# Tuning a minibinder against an L,D-transpeptidase domain

The starting design is a 76-residue minibinder that rests its second and third helices against the L,D-transpeptidase catalytic domain protein of Prevotella lacticifex. The structures and binding effects described here are all computed, with nothing measured.

Target sequence: MKSVQQFAQKFGYNDDYYIICDFGCRSGLKRFYVYDLNDKERIMASYCMHGSGSGSTETRPQFSNKLGSNASSLGLYALTGIGSRSLRFSIRLQGLDRTNSNAHARGILIHSAGVVSRFNGENKYLPIDGRLSQGCFAIDYITLLRLMAMYKLHGRHKRILLWACYKS

Starting binder: MSRRRREREKERLAPLFARFLRERGEVDEEEVRDLLSSVDFFVERGEDARRAALANVAVFYDEDIYRRFKEMLDRE

Structure prediction before any mutation:
């Protein structure tokens, strides 16, 4: 967190907000969240589906940067825009590390999934539905819309960073 | 921007929001509640109410609705 803020300041990224997705947390926890770096608090949180190539929602995921793997990729991402031609409600990403360098070529996005949006934490894991993600960050719909609005307000000039990590 | 100023601006804009949403025709009450909750989230965090409203309408709705809403706000 401290190093992410220092990196953001040094390289001209947004140093007010950043996103963490901790795949070390089980899928039934809100493992995708937005952190306010100035107030030092979590301001948005969502469940997050990982890529189908990373394994089921009930196992610890495996990671890959390979085209066609459908796996999630760890590392630092920058939010680069909202919407795509095929998916209006989405946020475009660029991979900033060697481990996720193919993110743009793979079409990795933040988008929503109905199964995630309907989940209320009633189970230890999200329902198995690996077909909903091919490596994207699939979150609940309302968090996605709010994050897209935050992008329009704060992410256009100094790009907001997302850190996909595996911490236990 | 002071908390008092943000609250006053929010109170001024709330009726305009309600009127605008009703005038678009079929209104999904849950969608409206979600939109207003999202605007309130940003205002409570210090965002200007007009800017927060415009950003959220742009995300929740299409370009035509955004443009009409912006025109309404510009009249105020």
């Amino acid at each position: 967190m401290k190093s992410v803020q220092q990196f953001a300041q040094k390289f001209g990224y947004n140093d007010d907000y950043y996103i963490i997705c901790d795949f070390g947390c089980r899928s039934g926890l809100k493992r995708f969240y937005v952190y306010d770096l100035n107030d030092k608090e979590r301001i948005m949180a969502s469940y997050c589906m990982h890529g189908s190539g990373s394994g089921s929602t009930e196992t610890r995921p495996q990671f890959s940067n390979k085209l066609g793997s459908n796996a999630s990729s760890l590392g630092l991402y920058a939010l680069t825009g909202i919407g795509s031609r095929s998916l209006r409600f989405s946020i475009r990403l660029q991979g900033l590390d060697r481990t996720n360098s193919n993110a743009h070529a793979r079409g990795i996005l933040i988008h929503s999934a109905g199964v995630v949006s309907r989940f209320n934490g009633e189970n230890k894991y999200l329902p198995i539905d690996g077909r909903l993600s091919q490596g994207c960050f699939a979150i609940d719909y309302i968090t996605l819309l709010r994050l897209m609005a935050m992008y329009k307000l704060h992410g256009r000039h100094k790009r907001i960073l997302l850190w996909a990590c595996y911490k236990s | 921007m002071s908390r008092r100023r943000r609250e006053r601006e929010k109170e001024r804009l709330a009726p305009l929001f309600a009127r605008f949403l009703r005038e678009r025709g079929e209104v999904d009450e849950e969608e409206v509640r979600d939109l207003l909750s999202s605007v309130d989230f940003f205002v409570e965090r210090g965002e200007d109410a007009r800017r927060a409203a415009l950003a959220n309408v742009a995300v929740f709705y299409d370009e035509d609705i955004y443009r009409r809403f912006k025109e309404m706000l510009d009249r105020e």

Much of the contact is with one target helix. The binder's F42 lies across R146, A149, M150 and L153, while its V59 meets L145, M148 and A149. Binder residues D34, R51, A55, A58 and F60 add contacts along the same stretch.

Beside that helix, the binder's F41 reaches the target's strand residues I43 and M44, and its R45 forms salt bridges with D36, D39 and E41. Two binder loop residues supply hydrogen bonds: E47 to the target's H154, and Y61 through the backbone to R88.

## E47R

The binder's E47, in the loop between helices 2 and 3, leans on the target's L153 and hydrogen-bonds to H154. With arginine here, predicted affinity decreases sharply.

R47 still bonds to H154 but leaves L153. Elsewhere, the binder's R45 loses its salt bridge to D36, and V59 slips off L145 and A149. A long positive side chain may sit poorly so near the binder's own R45 and R51.

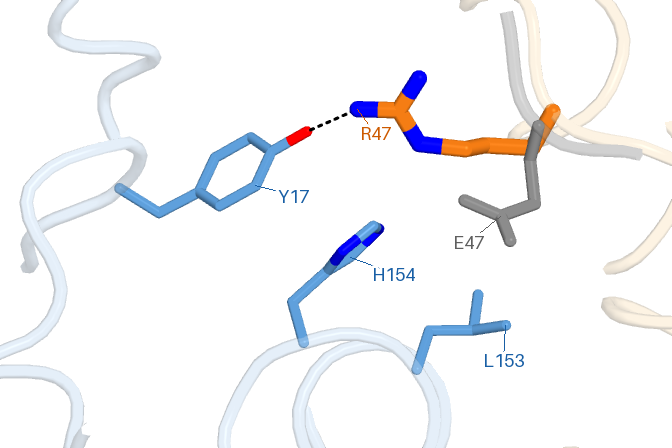
E47R beside the target's Y17, L153 and H154, with the old side chain in gray, the new one in orange and target residues in blue. Each close-up shows one of several predicted models, with close polar atoms joined by dashes; the text follows the consensus of the predictions, so the two can differ.

## S38L

S38, on binder helix 2, only grazes the target's R146. The leucine version comes out behind in the prediction.

L38 gains a hydrophobic contact with L145, but three others disappear: binder D34 with I142, F41 with I43, and V59 with L145. Leucine is probably bulky enough to displace its neighbors.

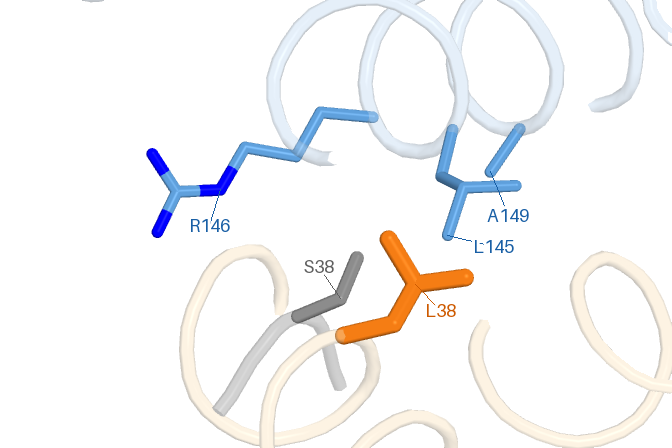
S38L with the target's L145, R146 and A149.

## E47R/A53Q

This design again replaces the glutamate that touches the target's L153 and H154, and also changes A53, a helix 3 residue with no lasting target contact. The pair is inferior by the score.

R47 rests against H154 without a hydrogen bond, and Q53 stays clear of the target. The binder's R51 loses L153, and V59 again loses L145 and A149. The drop is smaller than with E47R alone, though the contacts don't show why.

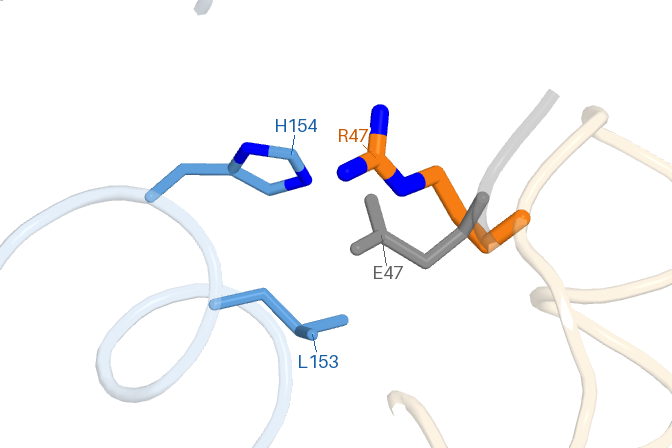
E47R near the target's L153 and H154.

## V59F/F60V

At the end of binder helix 3, V59 touches the target's L145, M148 and A149, and F60 touches L145. Exchanging the two side chains decreases predicted affinity.

F59 keeps M148 and reaches I82 and K152, while V60 merely brushes R88, F89 and L145. New contacts from the binder's L35, S38 and A55 do not make up the difference. The surface seems to suit the original order of small and large, but either swap could be responsible.

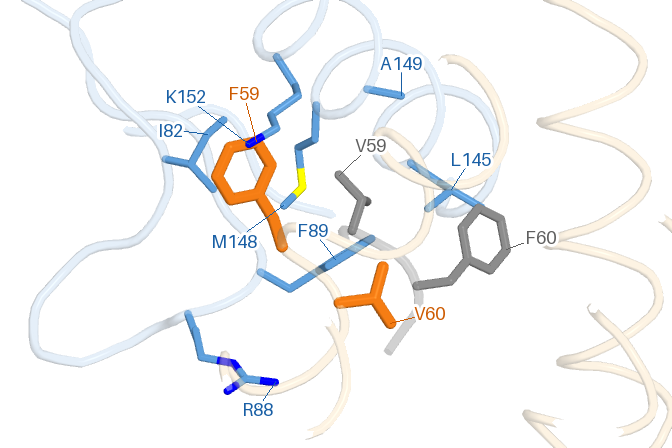
V59F/F60V among the target's I82, R88, F89, L145, M148, A149 and K152.

## N56K

N56, on binder helix 3, makes only faint contact with the target's A149. Lysine puts the design far behind in the prediction.

No reliable bound arrangement emerges, so there are no contacts to explain the drop. One possibility is that a positive charge is unwelcome facing a target helix that already carries R146 and K152.

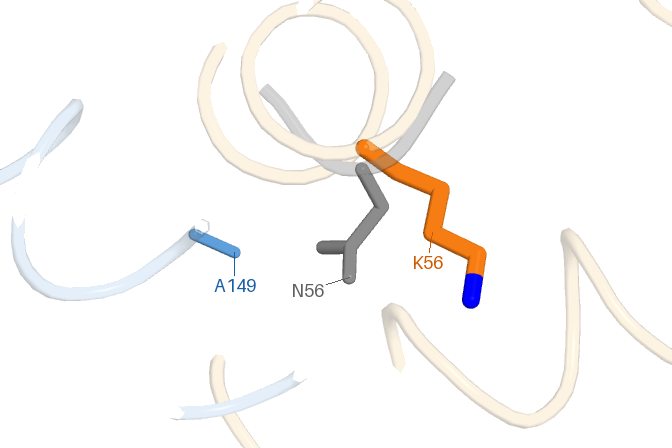
N56K and the target's A149.

## R51G

The binder's R51 lies against the target's L153 from helix 3. With glycine in its place, the design is inferior by the score.

G51 hardly reaches L153, and V59 loses L145 and A149, although F60 picks up F89. Arginine's long stem probably helps cover the leucine, and glycine may also loosen the helix.

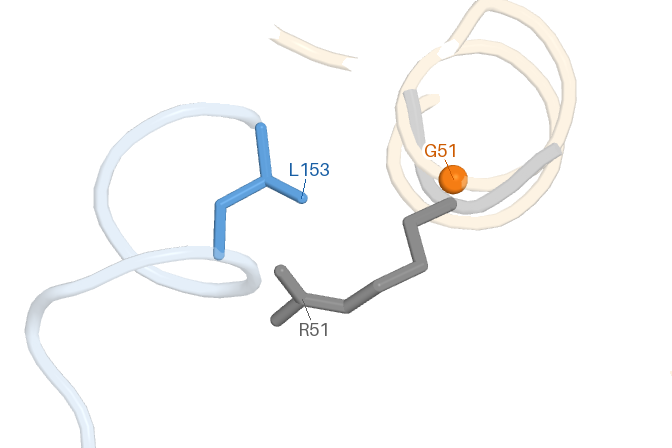
R51G next to the target's L153.

## S38T/N56V

Both binder residues start with marginal contacts, S38 to the target's R146 and N56 to A149. Predicted affinity increases, making this the best design so far, and both swaps carry forward.

T38 settles against L145 and R146, and the binder's L35 now meets L145 too. V56 still only skims A149. In exchange, A58 loses K152, and V59 loses L145 and A149. Threonine may add just enough bulk where leucine added too much, but without either swap tested alone, the credit stays with the pair.

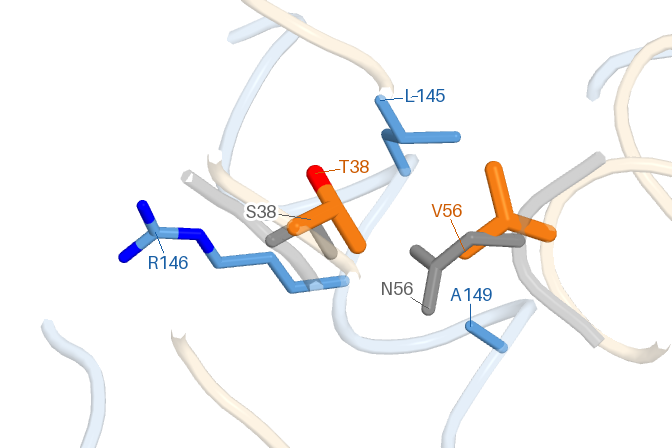
S38T/N56V with the target's L145, R146 and A149.

## F42L/A52R

The binder's F42 spans the target's R146, A149, M150 and L153, while A52 on helix 3 just brushes L153. This combination falls far behind the best design so far in the prediction.

The model finds no convincing way to seat it. Leucine may underfill the space left by the ring, arginine may crowd the interface, or both.

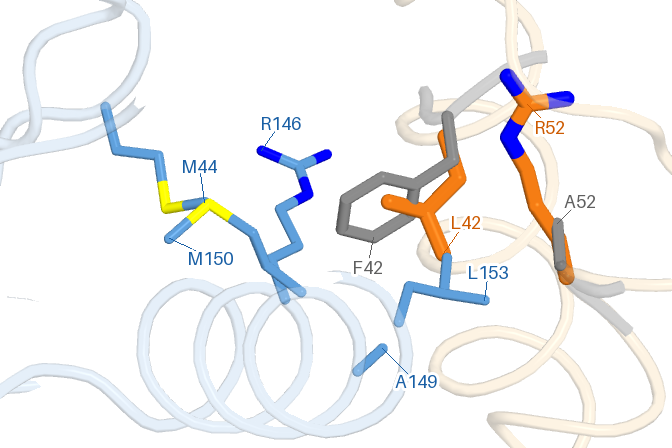
F42L/A52R with the target's M44, R146, A149, M150 and L153.

## E47S

Here serine replaces the loop glutamate that contacts the target's L153 and H154. Predicted affinity is essentially unchanged, and E47 stays.

S47 keeps only a light touch on both residues. The binder's R45 loses its salt bridges to D36 and D39, while S37 gains a hydrogen bond to R146, which may compensate. Since glutamate can be spared, the earlier trouble with E47R likely came from arginine's size or charge.

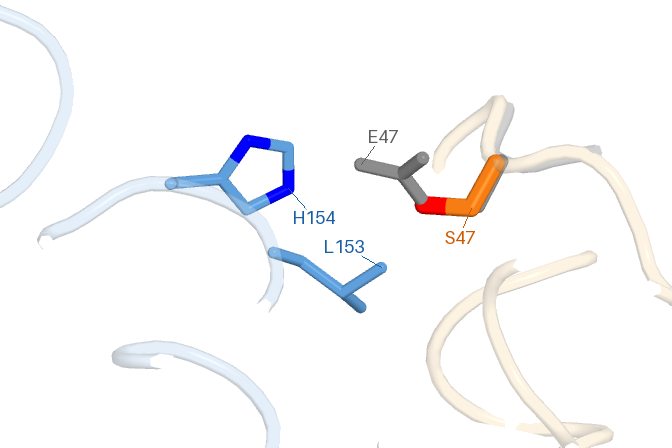
E47S beside the target's L153 and H154.

## R45E

In the best design so far, R45 on binder helix 2 forms salt bridges with the target's D36 and D39 and lies against I43. Reversing its charge brings a large decrease in predicted affinity.

E45 sits close to D36, D39 and E41, all negative like itself. Attraction has most likely turned into repulsion.

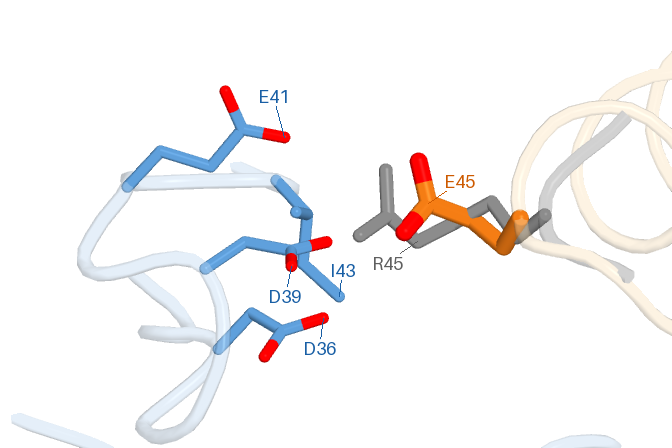
R45E facing the target's D36, D39, E41 and I43.

## F42N

This time the binder's F42, which covers the target's R146, A149, M150 and L153, changes on its own. Asparagine is greatly inferior by the score.

Of those four contacts, N42 retains only L153, and a new one between the binder's F60 and F89 is little help. A small polar amide probably cannot cover this largely nonpolar patch as a flat aromatic ring does.

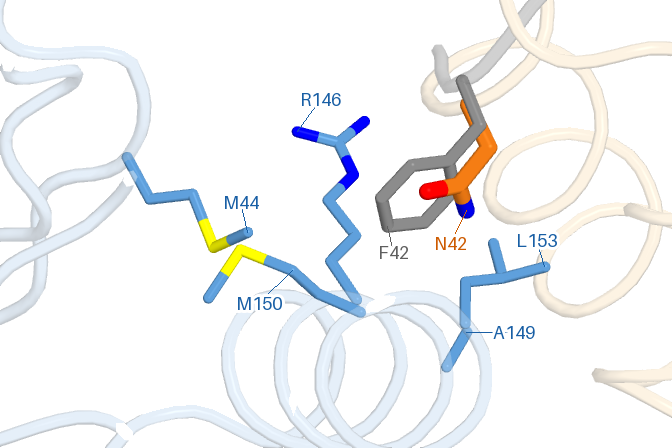
F42N with the target's M44, R146, A149, M150 and L153.

## S37A/R45A

On binder helix 2, S37 is in glancing contact with the target's R146, while R45 engages D36, D39 and I43. The double alanine design comes out well behind in the prediction.

A37 grazes R146 much as serine did, but A45 holds no lasting contact, and the binder's V59 loses a contact with K152. Removing the arginine is the likelier cause, given R45E, although this design cannot separate the two swaps.

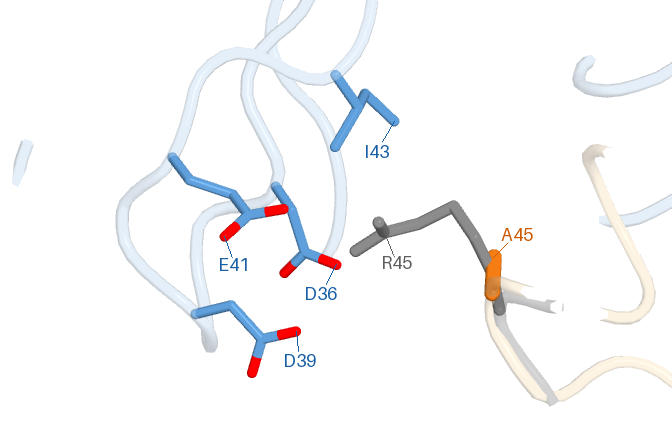
R45A with the target's D36, D39, E41 and I43.

## L35E

The binder's L35, on helix 2, has rested against the target's L145 since S38T/N56V. Predicted affinity decreases when it becomes glutamate.

E35 scarcely meets L145. Binder helix 3 rearranges its contacts, with A58 gaining K152, V59 trading K152 for A149, and F60 gaining F89. The likely cost is putting a charge where two leucines had met.

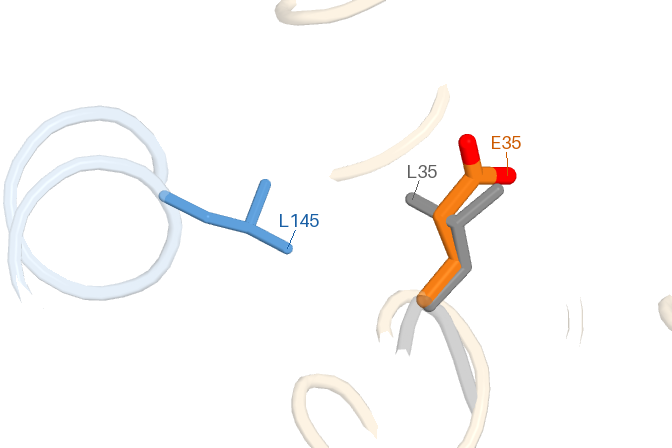
L35E and the target's L145.

## F41A/F60T

The binder's F41 bridges the target's I43, M44 and R146, while F60 now lies loosely near R88, F89, Y141 and L145. Replacing both rings gives a design that is far inferior by the score.

A41 keeps only a trace of contact with R146. T60 makes a backbone hydrogen bond to R88, and V59 regains A149. The lost coverage of the target strand at position 41 is a plausible cause, but F60T may contribute.

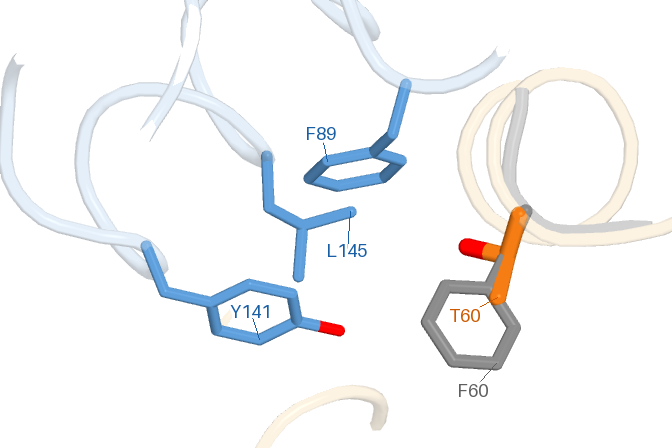
F60T near the target's F89, Y141 and L145.

## D48L

D48 sits in the binder loop before helix 3 and has no persistent contact with the target. Leucine comes out ahead in the prediction, so D48L joins S38T/N56V in the best design so far.

L48 stays off the target as well, and the only new contact is between the binder's F60 and the target's F89. That contact also appears in several weaker-scoring designs, so it does not explain the gain. An indirect effect on the loop's shape or the binder's charge is possible.

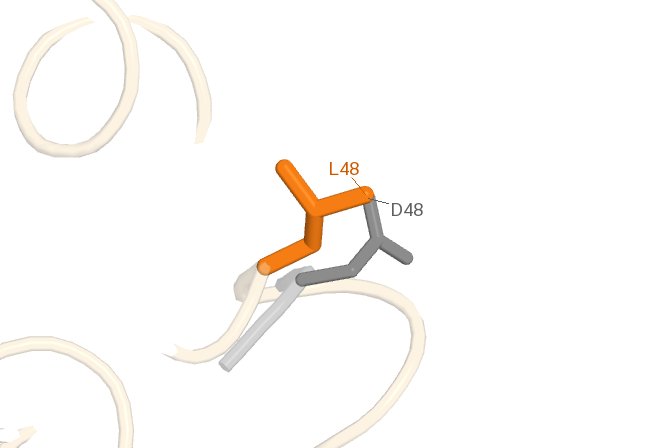
D48L, with no target residue close enough to be drawn.

## V56E

The binder's V56 only skims the target's A149. Glutamate leaves predicted affinity about level, and valine is kept.

E56 touches A149 just as lightly, while the binder's T38 gains a hydrogen bond to R146 and F60 meets L145. Position 56 evidently need not be hydrophobic. Tolerance of a negative charge fits the idea that lysine's positive charge was the problem, although lysine was tried in an earlier background.

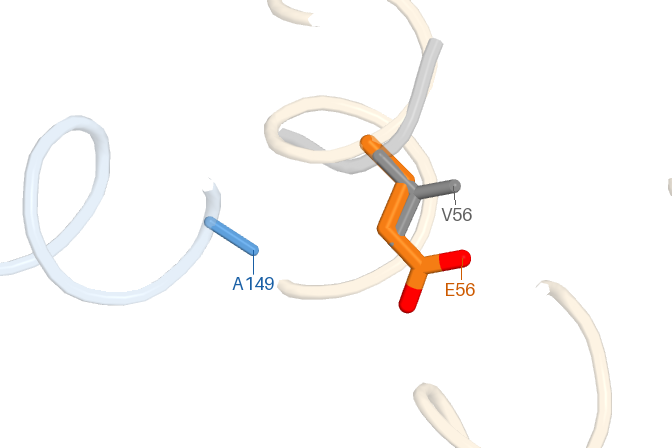
V56E and the target's A149.

## F42D

Aspartate replaces the binder ring that lies over the target's R146, A149, M150 and L153. Predicted affinity decreases steeply.

The model cannot place this binder with any certainty. Even with R146 nearby, a short charged side chain is probably a poor match for the alanine, methionine and leucine that make up the rest of the patch.

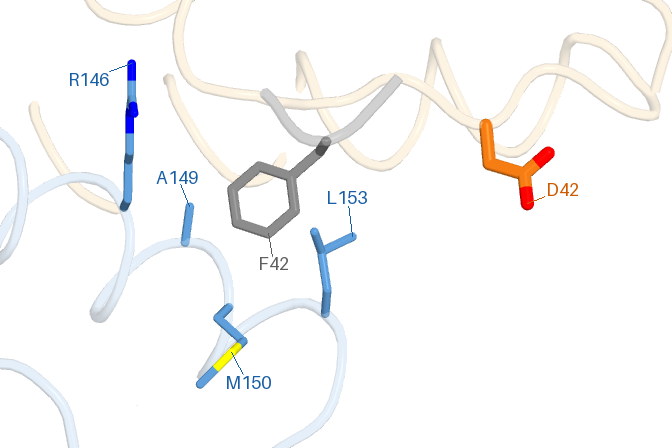
F42D laid onto the earlier design's pose, with the target's R146, A149, M150 and L153.

## The design with S38T/N56V/D48L

The best design overall carries S38T/N56V/D48L. It comes out far ahead of the start in the prediction, and its interface is modelled with confidence.

Final binder: MSRRRREREKERLAPLFARFLRERGEVDEEEVRDLLSTVDFFVERGELARRAALAVVAVFYDEDIYRRFKEMLDRE

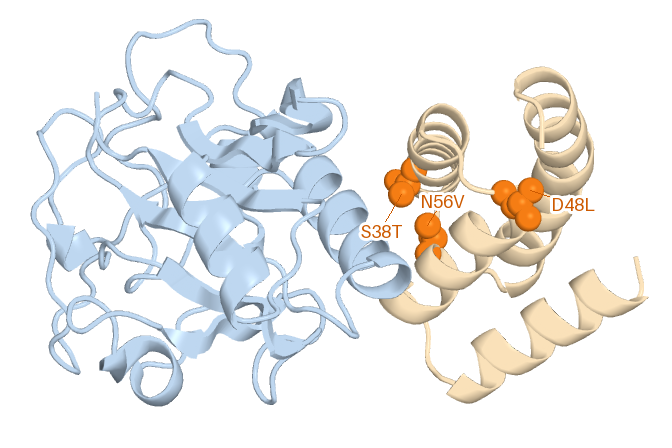
The final complex, with the target in pale blue, the binder in pale orange and the side chains that differ from the start as orange spheres.

## What this target wants from a binder

The predictions favor two anchors on binder helix 2. One is phenylalanine at 42, covering the target's R146, A149, M150 and L153. The other is arginine at 45, facing the acidic cluster of D36, D39 and E41. Every design that replaces either falls far behind. F41 probably supports them by covering the target's I43 and M44, though it was never changed alone.

Around those anchors, the predictions favor nonpolar contact along the target helix: binder L35 and the modestly sized T38 against L145, and the long side chain of R51 against L153. V59 and F60 do better in their original order, ending up against the target's M148 and F89. Leucine at 48 helps for reasons the contacts leave open, while 47 accepts glutamate or serine and 56 accepts valine or glutamate.

The predictions disfavor small polar residues at 42, negative charge at 35 or 45, leucine at 38, glycine at 51, arginine at 47 and lysine at 56.